# Mutations in a minibinder against a DUF6306 protein

The target is a DUF6306 domain-containing protein from an unclassified Sphingomonas.

Target sequence: MSARDDLLASLNELLEAERAGARVALDALKDAVSTKAEHLLRDVRADESRWCAMLSHHIARLGGQPSRQTGAFHGKAMAIADPIARLAFLNRGQAWVVRRLEALMPGVADDDALRGDLQAMWDSHRVNIGRTEDFLTTLKQPADQSK

Starting binder sequence: MKKTLEEIVKEFKEEQEDNEGIEIAWRISFILKSTDDNEKKIKILEKLKKNNPEYAKIIDKVIKKLK

A model of the two together, with the target as the first chain:
């Protein structure tokens, strides 16, 4: 298989994962535990939908067909009834995307537009992972939130 | 005060209740930022419309503004 076909497959894998994550964030709004959790979920949903569009744009530009599928992560996440455990699971999914981006980046050095967009995607996920971890840590120490 | 293309796409995005609509709004934004050549933007937008006919109304509105 060509390097372009391998790249397109990797981008579609990421696209399906991002679509699943955005859908989890949307669906989780229905049982968000607080206004802070709601804001995190809305931001994750918006960001991951942005990256779905970015991935679809480049897949099409490179002559591929953007997947219309949602990755299996969505079903796994929504099987978790506890919203806090589900949020932690969503965050582990975001960490998986970070690792996949790190594996992909060396192979796209000659495509400045794609490389820049993948870097922005990586940066965005790192921010959201940290915000979610901080929120989950806050839930373990509720006495500090009673000011 | 007239709406810019960015404002038109932002308003459409804010009206979307599902993720598919939000994805389309971002696709339009990426297309608008991808080049300074309006003819290239229009070609890509026409292809987006062909593949997403349920969003033809917003895509046609953007195309008209580029012409």
């Amino acid at each position: 298989m060509s390097a372009r076909d391998d790249l397109l497959a990797s981008l579609n894998e990421l696209l399906e994962a991002e679509r699943a994550g955005a859908r989890v964030a949307l669906d989780a709004l229905k049982d968000a535990v607080s206004t802070k959790a709601e804001h995190l979920l809305r931001d994750v949903r918006a960001d991951e939908s942005r990256w779905c569009a970015m991935l679809s744009h480049h897949i099409a530009r490179l002559g591929g067909q953007p997947s219309r599928q949602t990755g299996a992560f969505h079903g796994k996440a929504m099987a978790i009834a506890d919203p806090i455990a589900r949020l932690a699971f969503l965050n582990r999914g975001q960490a998986w995307v970070v690792r996949r981006l790190e594996a992909l980046m060396p192979g796209v050095a000659d495509d400045d537009a794609l490389r820049g967009d993948l870097q922005a995607m990586w940066d965005s996920h790192r921010v959201n992972i940290g915000r979610t971890e901080d929120f989950l840590t806050t839930l373990k120490q509720p006495a500090d939130q009673s000011k | 005060m007239k709406k810019t293309l960015e404002e038109i796409v932002k308003e459409f995005k804010e009206e979307q209740e599902d993720n598919e609509g939000i994805e389309i709004a971002w696709r339009i934004s990426f297309i608008l930022k991808s080049t300074d050549d309006n003819e290239k933007k229009i070609k890509i937008l026409e292809k987006l419309k062909k593949n997403n006919p349920e969003y033809a109304k917003i895509i046609d509105k953007v195309i008209k503004k580029l012409k």

Every structure and outcome described here is a computer prediction, and none has been measured in the laboratory.

Mutant 1. The binder's asparagine 19 changes to methionine, isoleucine 22 to leucine and glutamate 23 to serine. In the starting design, the first incumbent, Asn19 hydrogen-bonds to the target's Arg45 and Ala22 backbone and lies against Ala22 and Leu26. Ile22 rests on the target's Ser49, while Glu23 forms a salt bridge with its Arg19 and touches Cys52. The mutant ranks far lower, and no reliable complex emerges. Methionine cannot reproduce the amide's hydrogen bonds and serine has no charge, so lost polar anchors are a plausible cause.

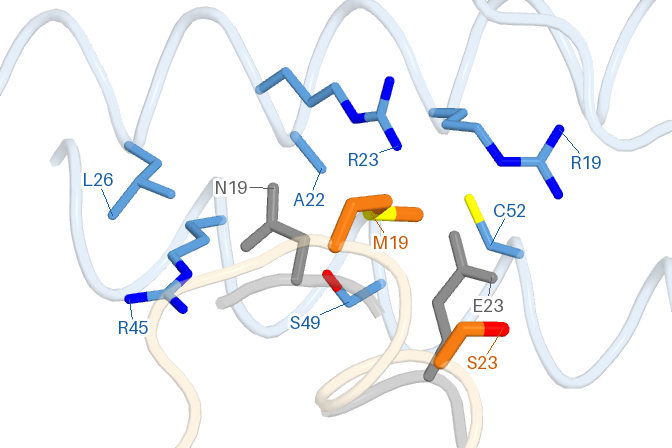
Asparagine 19 to methionine and glutamate 23 to serine near the target's Arg19, Ala22 and Arg45, with old side chains gray, new ones orange and target residues blue. In every panel, a dashed line is a polar contact in that particular model; the text follows the consensus of the predictions, so the two can differ.

Mutant 2. Glutamate 17 goes to phenylalanine and glutamate 23 to proline. Glu17, in a binder loop, makes a backbone hydrogen bond to the target's Arg45, and Glu23, in the second helix, pairs with the target's Arg19. The result is a large predicted loss, with the binder's placement uncertain. Proline removes the charge and a backbone hydrogen-bond donor, which could cost the salt bridge and distort the helix.

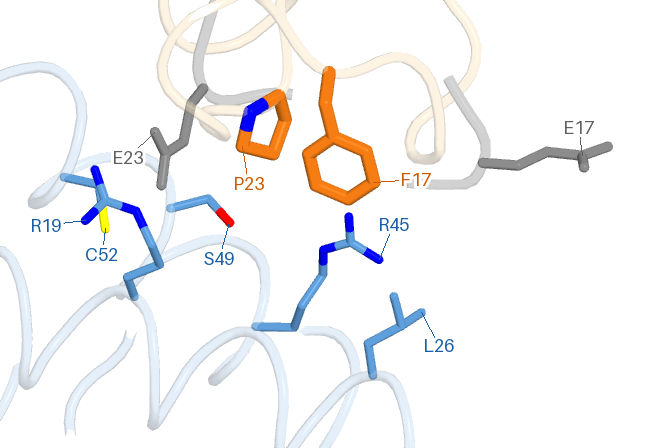
Glutamate 23 to proline and glutamate 17 to phenylalanine, with the target's Arg19, Arg45 and Cys52.

Mutant 3. The mutations are arginine 27 to tryptophan and asparagine 51 to aspartate. Arg27, in the binder's second helix, lies against the target's Ala53 and Ser56; Asn51, in the third, hydrogen-bonds through its backbone to the target's Arg68. Predicted affinity increases, and both mutations pass into the new incumbent. Trp27 covers the target's Ser56, His57 and Pro66, Asp51 keeps the backbone bond, and the binder's Trp26 leaves the target's Ala53. The broad indole ring probably suits the histidine and proline rings, and both mutations make the binder more negative opposite an arginine-rich surface. Their contributions cannot be separated.

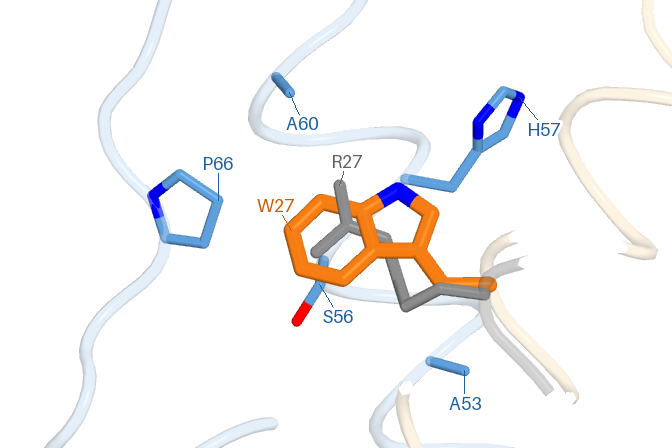
Arginine 27 to tryptophan beside the target's Ala53, Ser56, His57 and Pro66.

Mutant 4. Asparagine 19 changes to serine, isoleucine 22 to glutamate and phenylalanine 30 to threonine. Asn19 bonds to the target's Ala22 and Arg45, Ile22 touches its Ser49, and Phe30 spreads over its Ala53, Met54 and His57. This mutant scores far below the incumbent. Ser19 touches only the target's Arg23 and Thr30 only His57. Glu22 gains a salt bridge to the target's Arg45, but the binder's Glu17 loses its bond there. The new ion pair apparently cannot repay the lost hydrogen bonds and nonpolar packing.

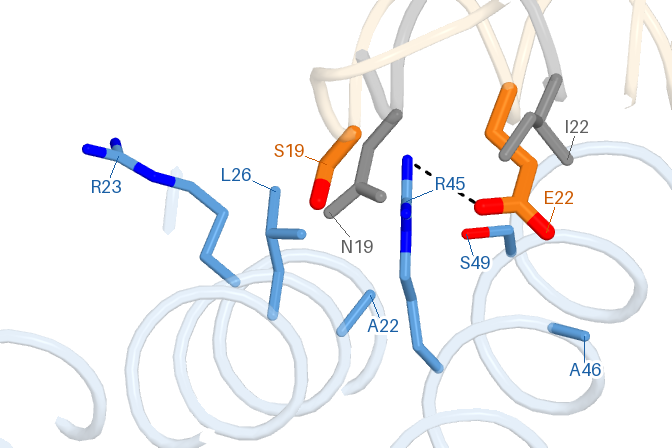
Asparagine 19 to serine and isoleucine 22 to glutamate, with the target's Ala22, Arg23, Arg45 and Ser49.

Mutant 5. This one combines asparagine 19 to arginine, glutamate 23 to aspartate and asparagine 52 to glycine. Asn19 links the target's Ala22 and Arg45, and the binder's loop residue Asn52 grazes the target's Arg68. In the incumbent, Glu23 pairs with the target's Arg19, hydrogen-bonds to Ser56 and touches Cys52 and Ala53. Computed binding goes down sharply, and no dependable binding mode is found. An arginine would face the target's own positive charges, while aspartate may be too short to reach all of glutamate's partners.

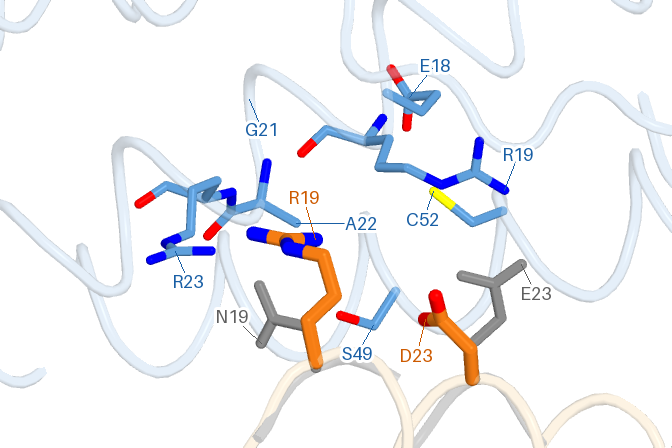
Asparagine 19 to arginine and glutamate 23 to aspartate, overlaid on the earlier pose near the target's Arg19, Ala22 and Arg23.

Mutant 6. Tryptophan 27 goes to lysine and phenylalanine 30 to glutamine. These binder rings flank the target's His57, with Trp27 extending to Pro66 and Phe30 to Met54. The mutant ranks much lower and cannot be docked with confidence. Flexible polar chains probably replace this flat packing surface poorly. Since the starting design docks with arginine at 27, a ring there is not required for a complex to be predicted.

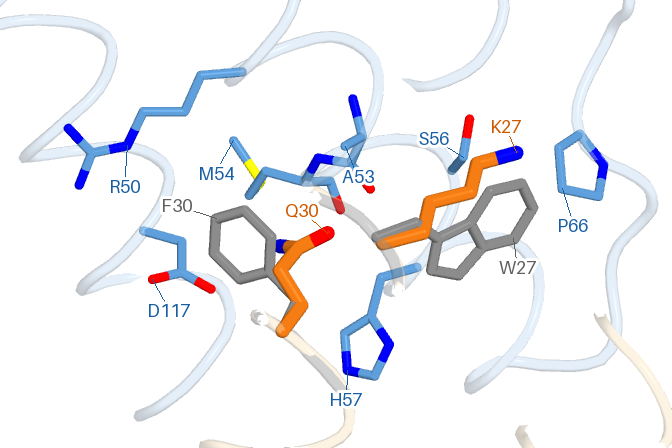
Phenylalanine 30 to glutamine and tryptophan 27 to lysine, overlaid on the earlier pose with the target's Met54, His57 and Pro66.

Mutant 7. Asparagine 19 becomes threonine and glutamate 23 becomes glycine. The original residues bond to the target's Ala22 and Arg45 and to its Arg19 and Ser56, respectively. Predicted affinity decreases steeply, leaving the arrangement of the chains unresolved. Threonine's hydroxyl is unlikely to span the amide's partners, and glycine both deletes the side chain and tends to loosen a helix.

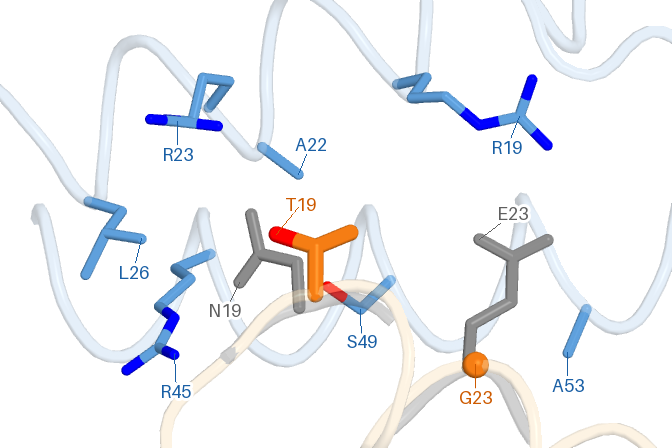
Asparagine 19 to threonine and glutamate 23 to glycine, overlaid on the earlier pose beside the target's Arg19, Ala22 and Arg45.

Mutant 8. The mutations are tryptophan 27 to tyrosine, phenylalanine 30 to histidine and asparagine 52 to aspartate. Trp27 and Phe30 pack around the target's His57, while Asn52 only brushes its Arg68. The mutant scores well below the incumbent and has no trustworthy pose. Both replacement rings are smaller and more polar, which suggests that aromatic character alone is insufficient, although Asp52 may also contribute.

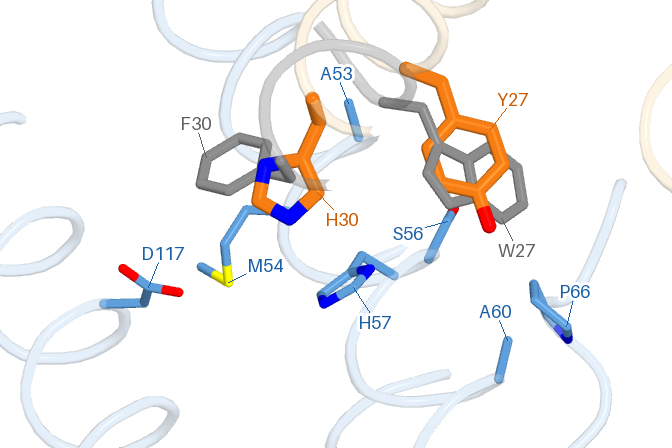
Tryptophan 27 to tyrosine and phenylalanine 30 to histidine, with the target's Ala53, Met54, His57 and Pro66.

Mutant 9. Asparagine 19 changes to proline, tryptophan 26 to glutamine and aspartate 51 to tyrosine. Asn19 bonds to the target's Ala22 and Arg45, Trp26 lies against its Arg50, and the Asp51 backbone holds its Arg68. A large predicted loss follows, without a settled complex. Proline has no side-chain hydrogen bonds to offer, and glutamine lacks the aromatic face that suits an arginine, so several contacts may weaken together.

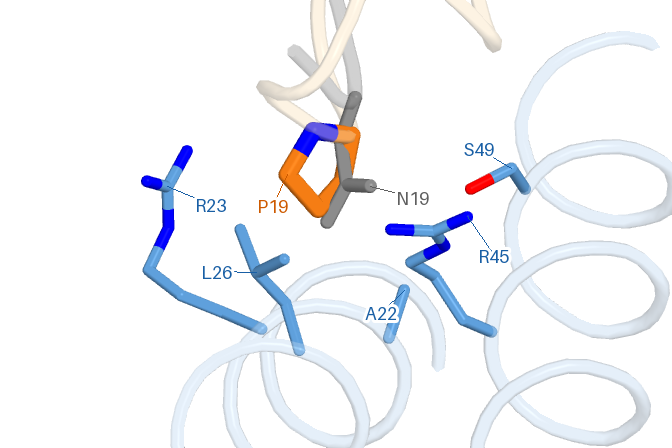
Asparagine 19 to proline near the target's Ala22, Leu26 and Arg45.

Mutant 10. Asparagine 19 goes to aspartate and tryptophan 27 to valine. Asn19 hydrogen-bonds to the target's Ala22 backbone and Arg45, and Trp27 covers its Ser56, His57 and Pro66. Computed binding goes far down, and the interface is left undefined. Aspartate has nearly the shape of asparagine but cannot donate a side-chain hydrogen bond to a backbone carbonyl. Valine, meanwhile, is probably too short to cover the tryptophan's site.

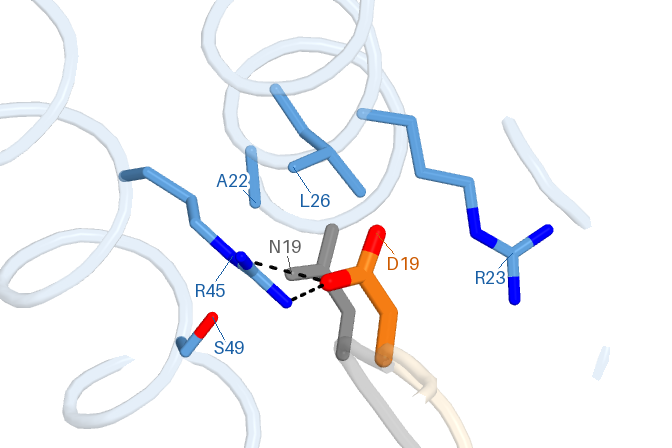
Asparagine 19 to aspartate among the target's Ala22, Arg23 and Arg45.

Mutant 11. This mutant carries aspartate 18 to glutamate, asparagine 19 to glutamate and phenylalanine 30 to histidine. The binder's Asp18 just reaches the target's Arg45, Asn19 bonds to that arginine and Ala22, and Phe30 covers the target's Ala53, Met54 and His57. It ranks far below the incumbent, with no convincing placement. Glutamate is longer than asparagine and lacks its donor group, and histidine may be too polar for the alanine and methionine surface.

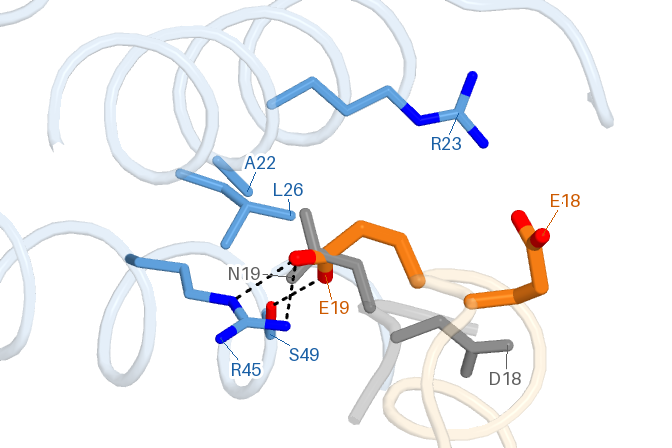
Asparagine 19 to glutamate and aspartate 18 to glutamate, with the target's Ala22, Arg23 and Arg45.

Mutant 12. Glutamate 17 and asparagine 19 each change to aspartate, and isoleucine 31 to valine. Glu17 and Asn19 both hydrogen-bond to the target's Arg45, Asn19 also holds its Ala22, and Ile31 skims its His57. Predicted affinity decreases greatly. Asp19 forms a salt bridge with the target's Arg45 but gives up Ala22 and Leu26. Asp17 hardly reaches Arg45, Val31 stays peripheral, and the binder's Ile22 leaves the target's Ser49. Charge pairing seems a poor substitute for the original hydrogen-bond network.

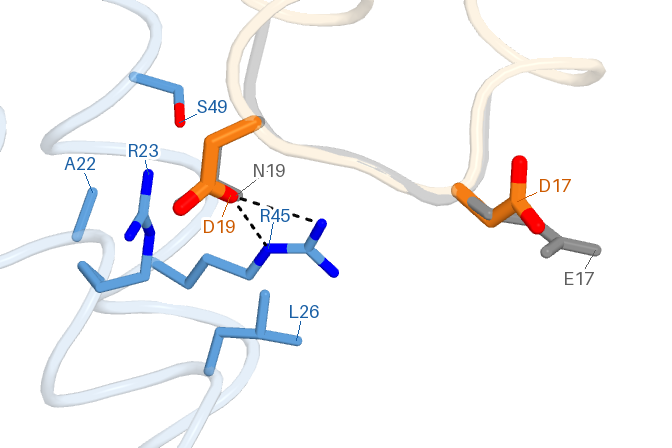
Asparagine 19 to aspartate and glutamate 17 to aspartate beside the target's Ala22, Leu26, Arg45 and Ser49.

Mutant 13. Asparagine 19 goes to aspartate and phenylalanine 30 to glutamine. Asn19 sits at the target's Ala22 and Arg45, and Phe30, three helical turns away, at its Ala53, Met54 and His57. The predicted loss is large, and the binding geometry is uncertain. Removing a hydrogen-bond donor at one end and a nonpolar ring near the other probably loosens the whole helix from the target.

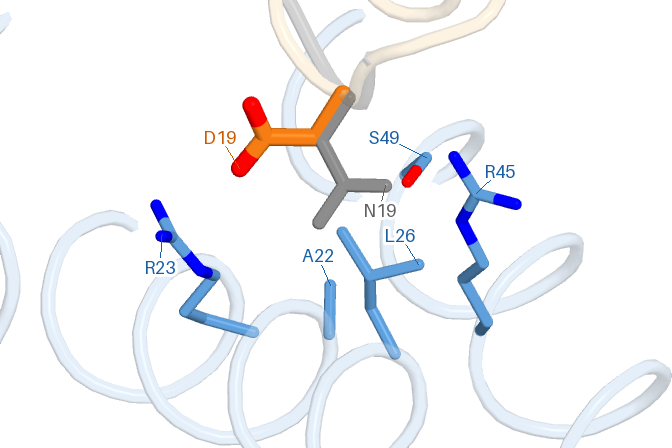
Asparagine 19 to aspartate, overlaid on the earlier pose with the target's Ala22, Arg23 and Arg45.

Mutant 14. Isoleucine 22 becomes methionine and glutamate 23 becomes tryptophan. Ile22 touches the target's Ser49, while Glu23 bonds to its Arg19 and Ser56. The mutant scores far lower. Met22 still meets Ser49, and Trp23 keeps a hydrogen bond to Ser56 while packing against the target's Cys52, Ala53 and Arg68. The binder's Glu20 also pairs with Arg68, and its Trp26 reaches Ser49. However, the salt bridge to the target's Arg19 and the bond from the binder's Glu17 to Arg45 disappear, and these may matter more than the added contacts.

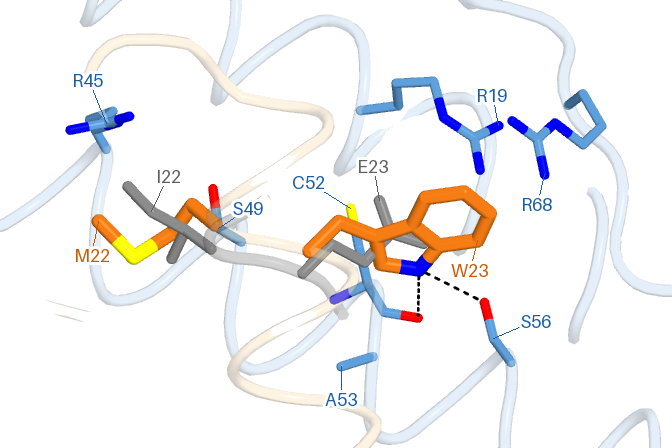
Glutamate 23 to tryptophan and isoleucine 22 to methionine, with the target's Arg19, Ser49, Ser56 and Arg68.

Mutant 15. The mutations are asparagine 19 to glutamine, glutamate 23 to tyrosine and phenylalanine 30 to asparagine. The old residues engage the target's Ala22 and Arg45, its Arg19 and Ser56, and its Ala53, Met54 and His57, respectively. Computed binding goes down heavily, and no credible complex results. Glutamine keeps the amide but may place it too far out, while the other mutations remove a charge and a packing ring.

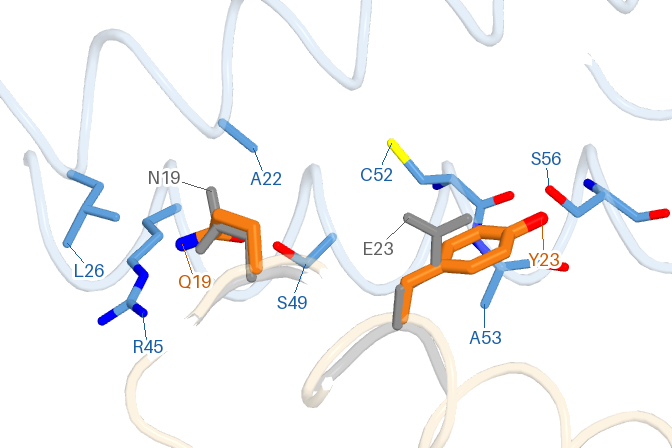
Glutamate 23 to tyrosine and asparagine 19 to glutamine, overlaid on the earlier pose near the target's Ala22, Arg45, Cys52 and Ser56.

Mutant 16. Asparagine 19 changes to aspartate, glutamate 23 to proline and aspartate 51 to lysine. Asn19 bonds to the target's Ala22 and Arg45, Glu23 to its Arg19 and Ser56, and the Asp51 backbone to its Arg68. The mutant ranks much lower, with no well-defined pose. Two polar anchors are altered, proline may strain the helix, and lysine brings positive charge near an arginine; any of these could contribute.

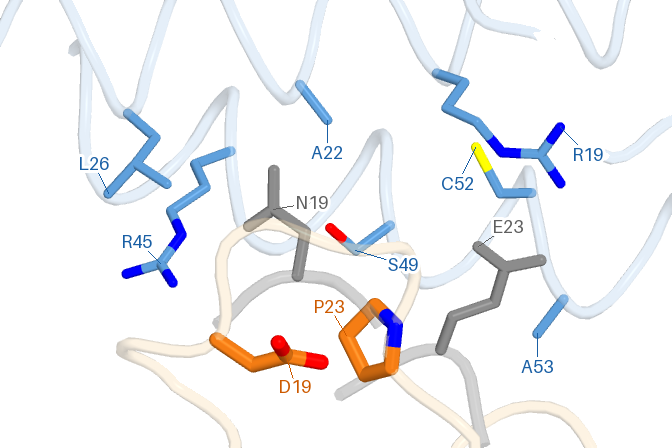
Asparagine 19 to aspartate and glutamate 23 to proline, overlaid on the earlier pose with the target's Arg19, Ala22 and Arg45.

Mutant 17. Lysine 13 goes to leucine, serine 34 to aspartate and isoleucine 44 to alanine. Lys13 and Ile44, in the binder's first and third helices, make no lasting contact with the target, and Ser34, in the second, grazes the target's His57. The result is a predicted gain, and the mutant becomes the incumbent with all three mutations. Asp34 packs against His57 and forms a salt bridge with the target's Arg61, while the binder's Lys33 now pairs with the target's Asp117. These ion pairs plausibly secure this end of the helix. Leu13 and Ala44 remain outside the interface, but may act through the fold.

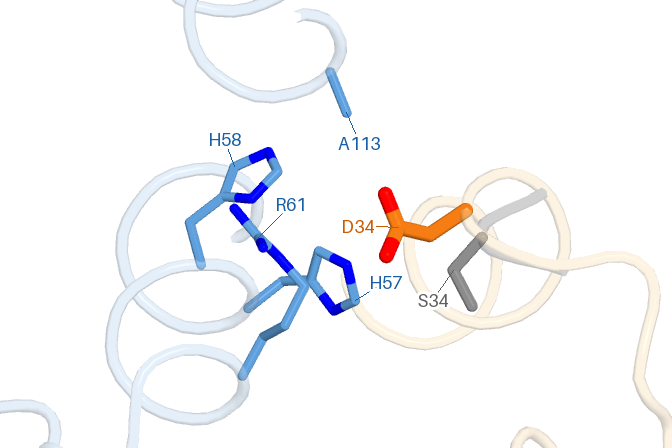
Serine 34 to aspartate near the target's His57, His58 and Arg61.

Mutant 18. Asparagine 19 changes to aspartate, aspartate 34 to serine and aspartate 51 to lysine. Asn19 bonds to the target's Ala22 and Arg45, Asp34 engages its His57 and Arg61, and the Asp51 backbone holds its Arg68. Predicted affinity decreases sharply. Asp19 forms salt bridges with the target's Arg23 and Arg45 but loses Ala22. Ser34 gives up Arg61 and scarcely meets His57, while Lys51 keeps the backbone bond. The new ion pairs apparently do not offset the lost bonds and the added positive charge near Arg68.

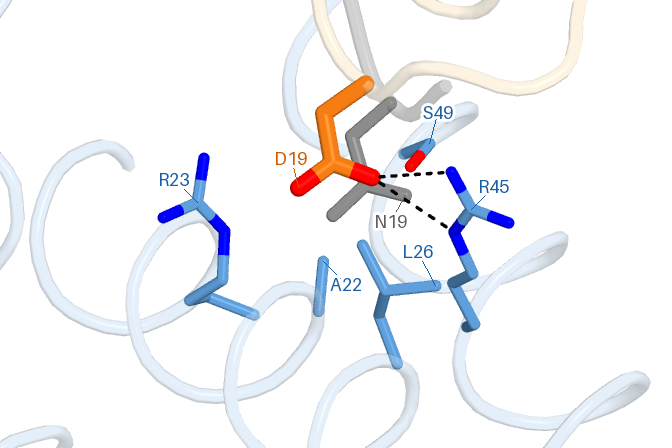
Asparagine 19 to aspartate with the target's Ala22, Arg23 and Arg45.

The best design is mutant 17, which ranks far above the start and has a confidently predicted interface. It carries lysine 13 to leucine, arginine 27 to tryptophan, serine 34 to aspartate, isoleucine 44 to alanine and asparagine 51 to aspartate.

Final binder sequence: MKKTLEEIVKEFLEEQEDNEGIEIAWWISFILKDTDDNEKKIKALEKLKKDNPEYAKIIDKVIKKLK

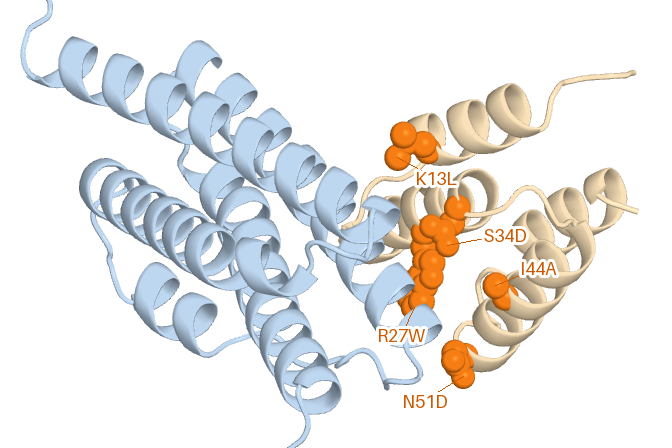
The final complex, with the target pale blue, the binder pale orange and side chains that differ from the start as orange spheres.

The predictions favor a binder whose second helix has polar anchors on either side of an aromatic patch, though no mutation is tested alone. Position 19 prefers asparagine, a short amide that bonds to both the target's Ala22 backbone and Arg45. Position 23 prefers glutamate, which reaches the target's Arg19 and Ser56. The patch comprises the binder's Trp26 against the target's Arg50, Trp27 over Ser56, His57 and Pro66, and Phe30 over Ala53, Met54 and His57. Beyond it, the binder's Asp34 and Lys33 complement the target's Arg61 and Asp117. The binder's Ile22 adds packing at the target's Ser49, and backbone bonds from Glu17 and Asp51 hold the target's Arg45 and Arg68.

The predictions disfavor replacing the binder's Asn19 or Glu23, even with close relatives, and putting smaller or more polar residues in the aromatic patch. Proline and glycine in this helix also appear only in lower-ranking mutants. Acidic side chains seem to suit this arginine-rich target when they add to the existing hydrogen bonds, but not when they displace them.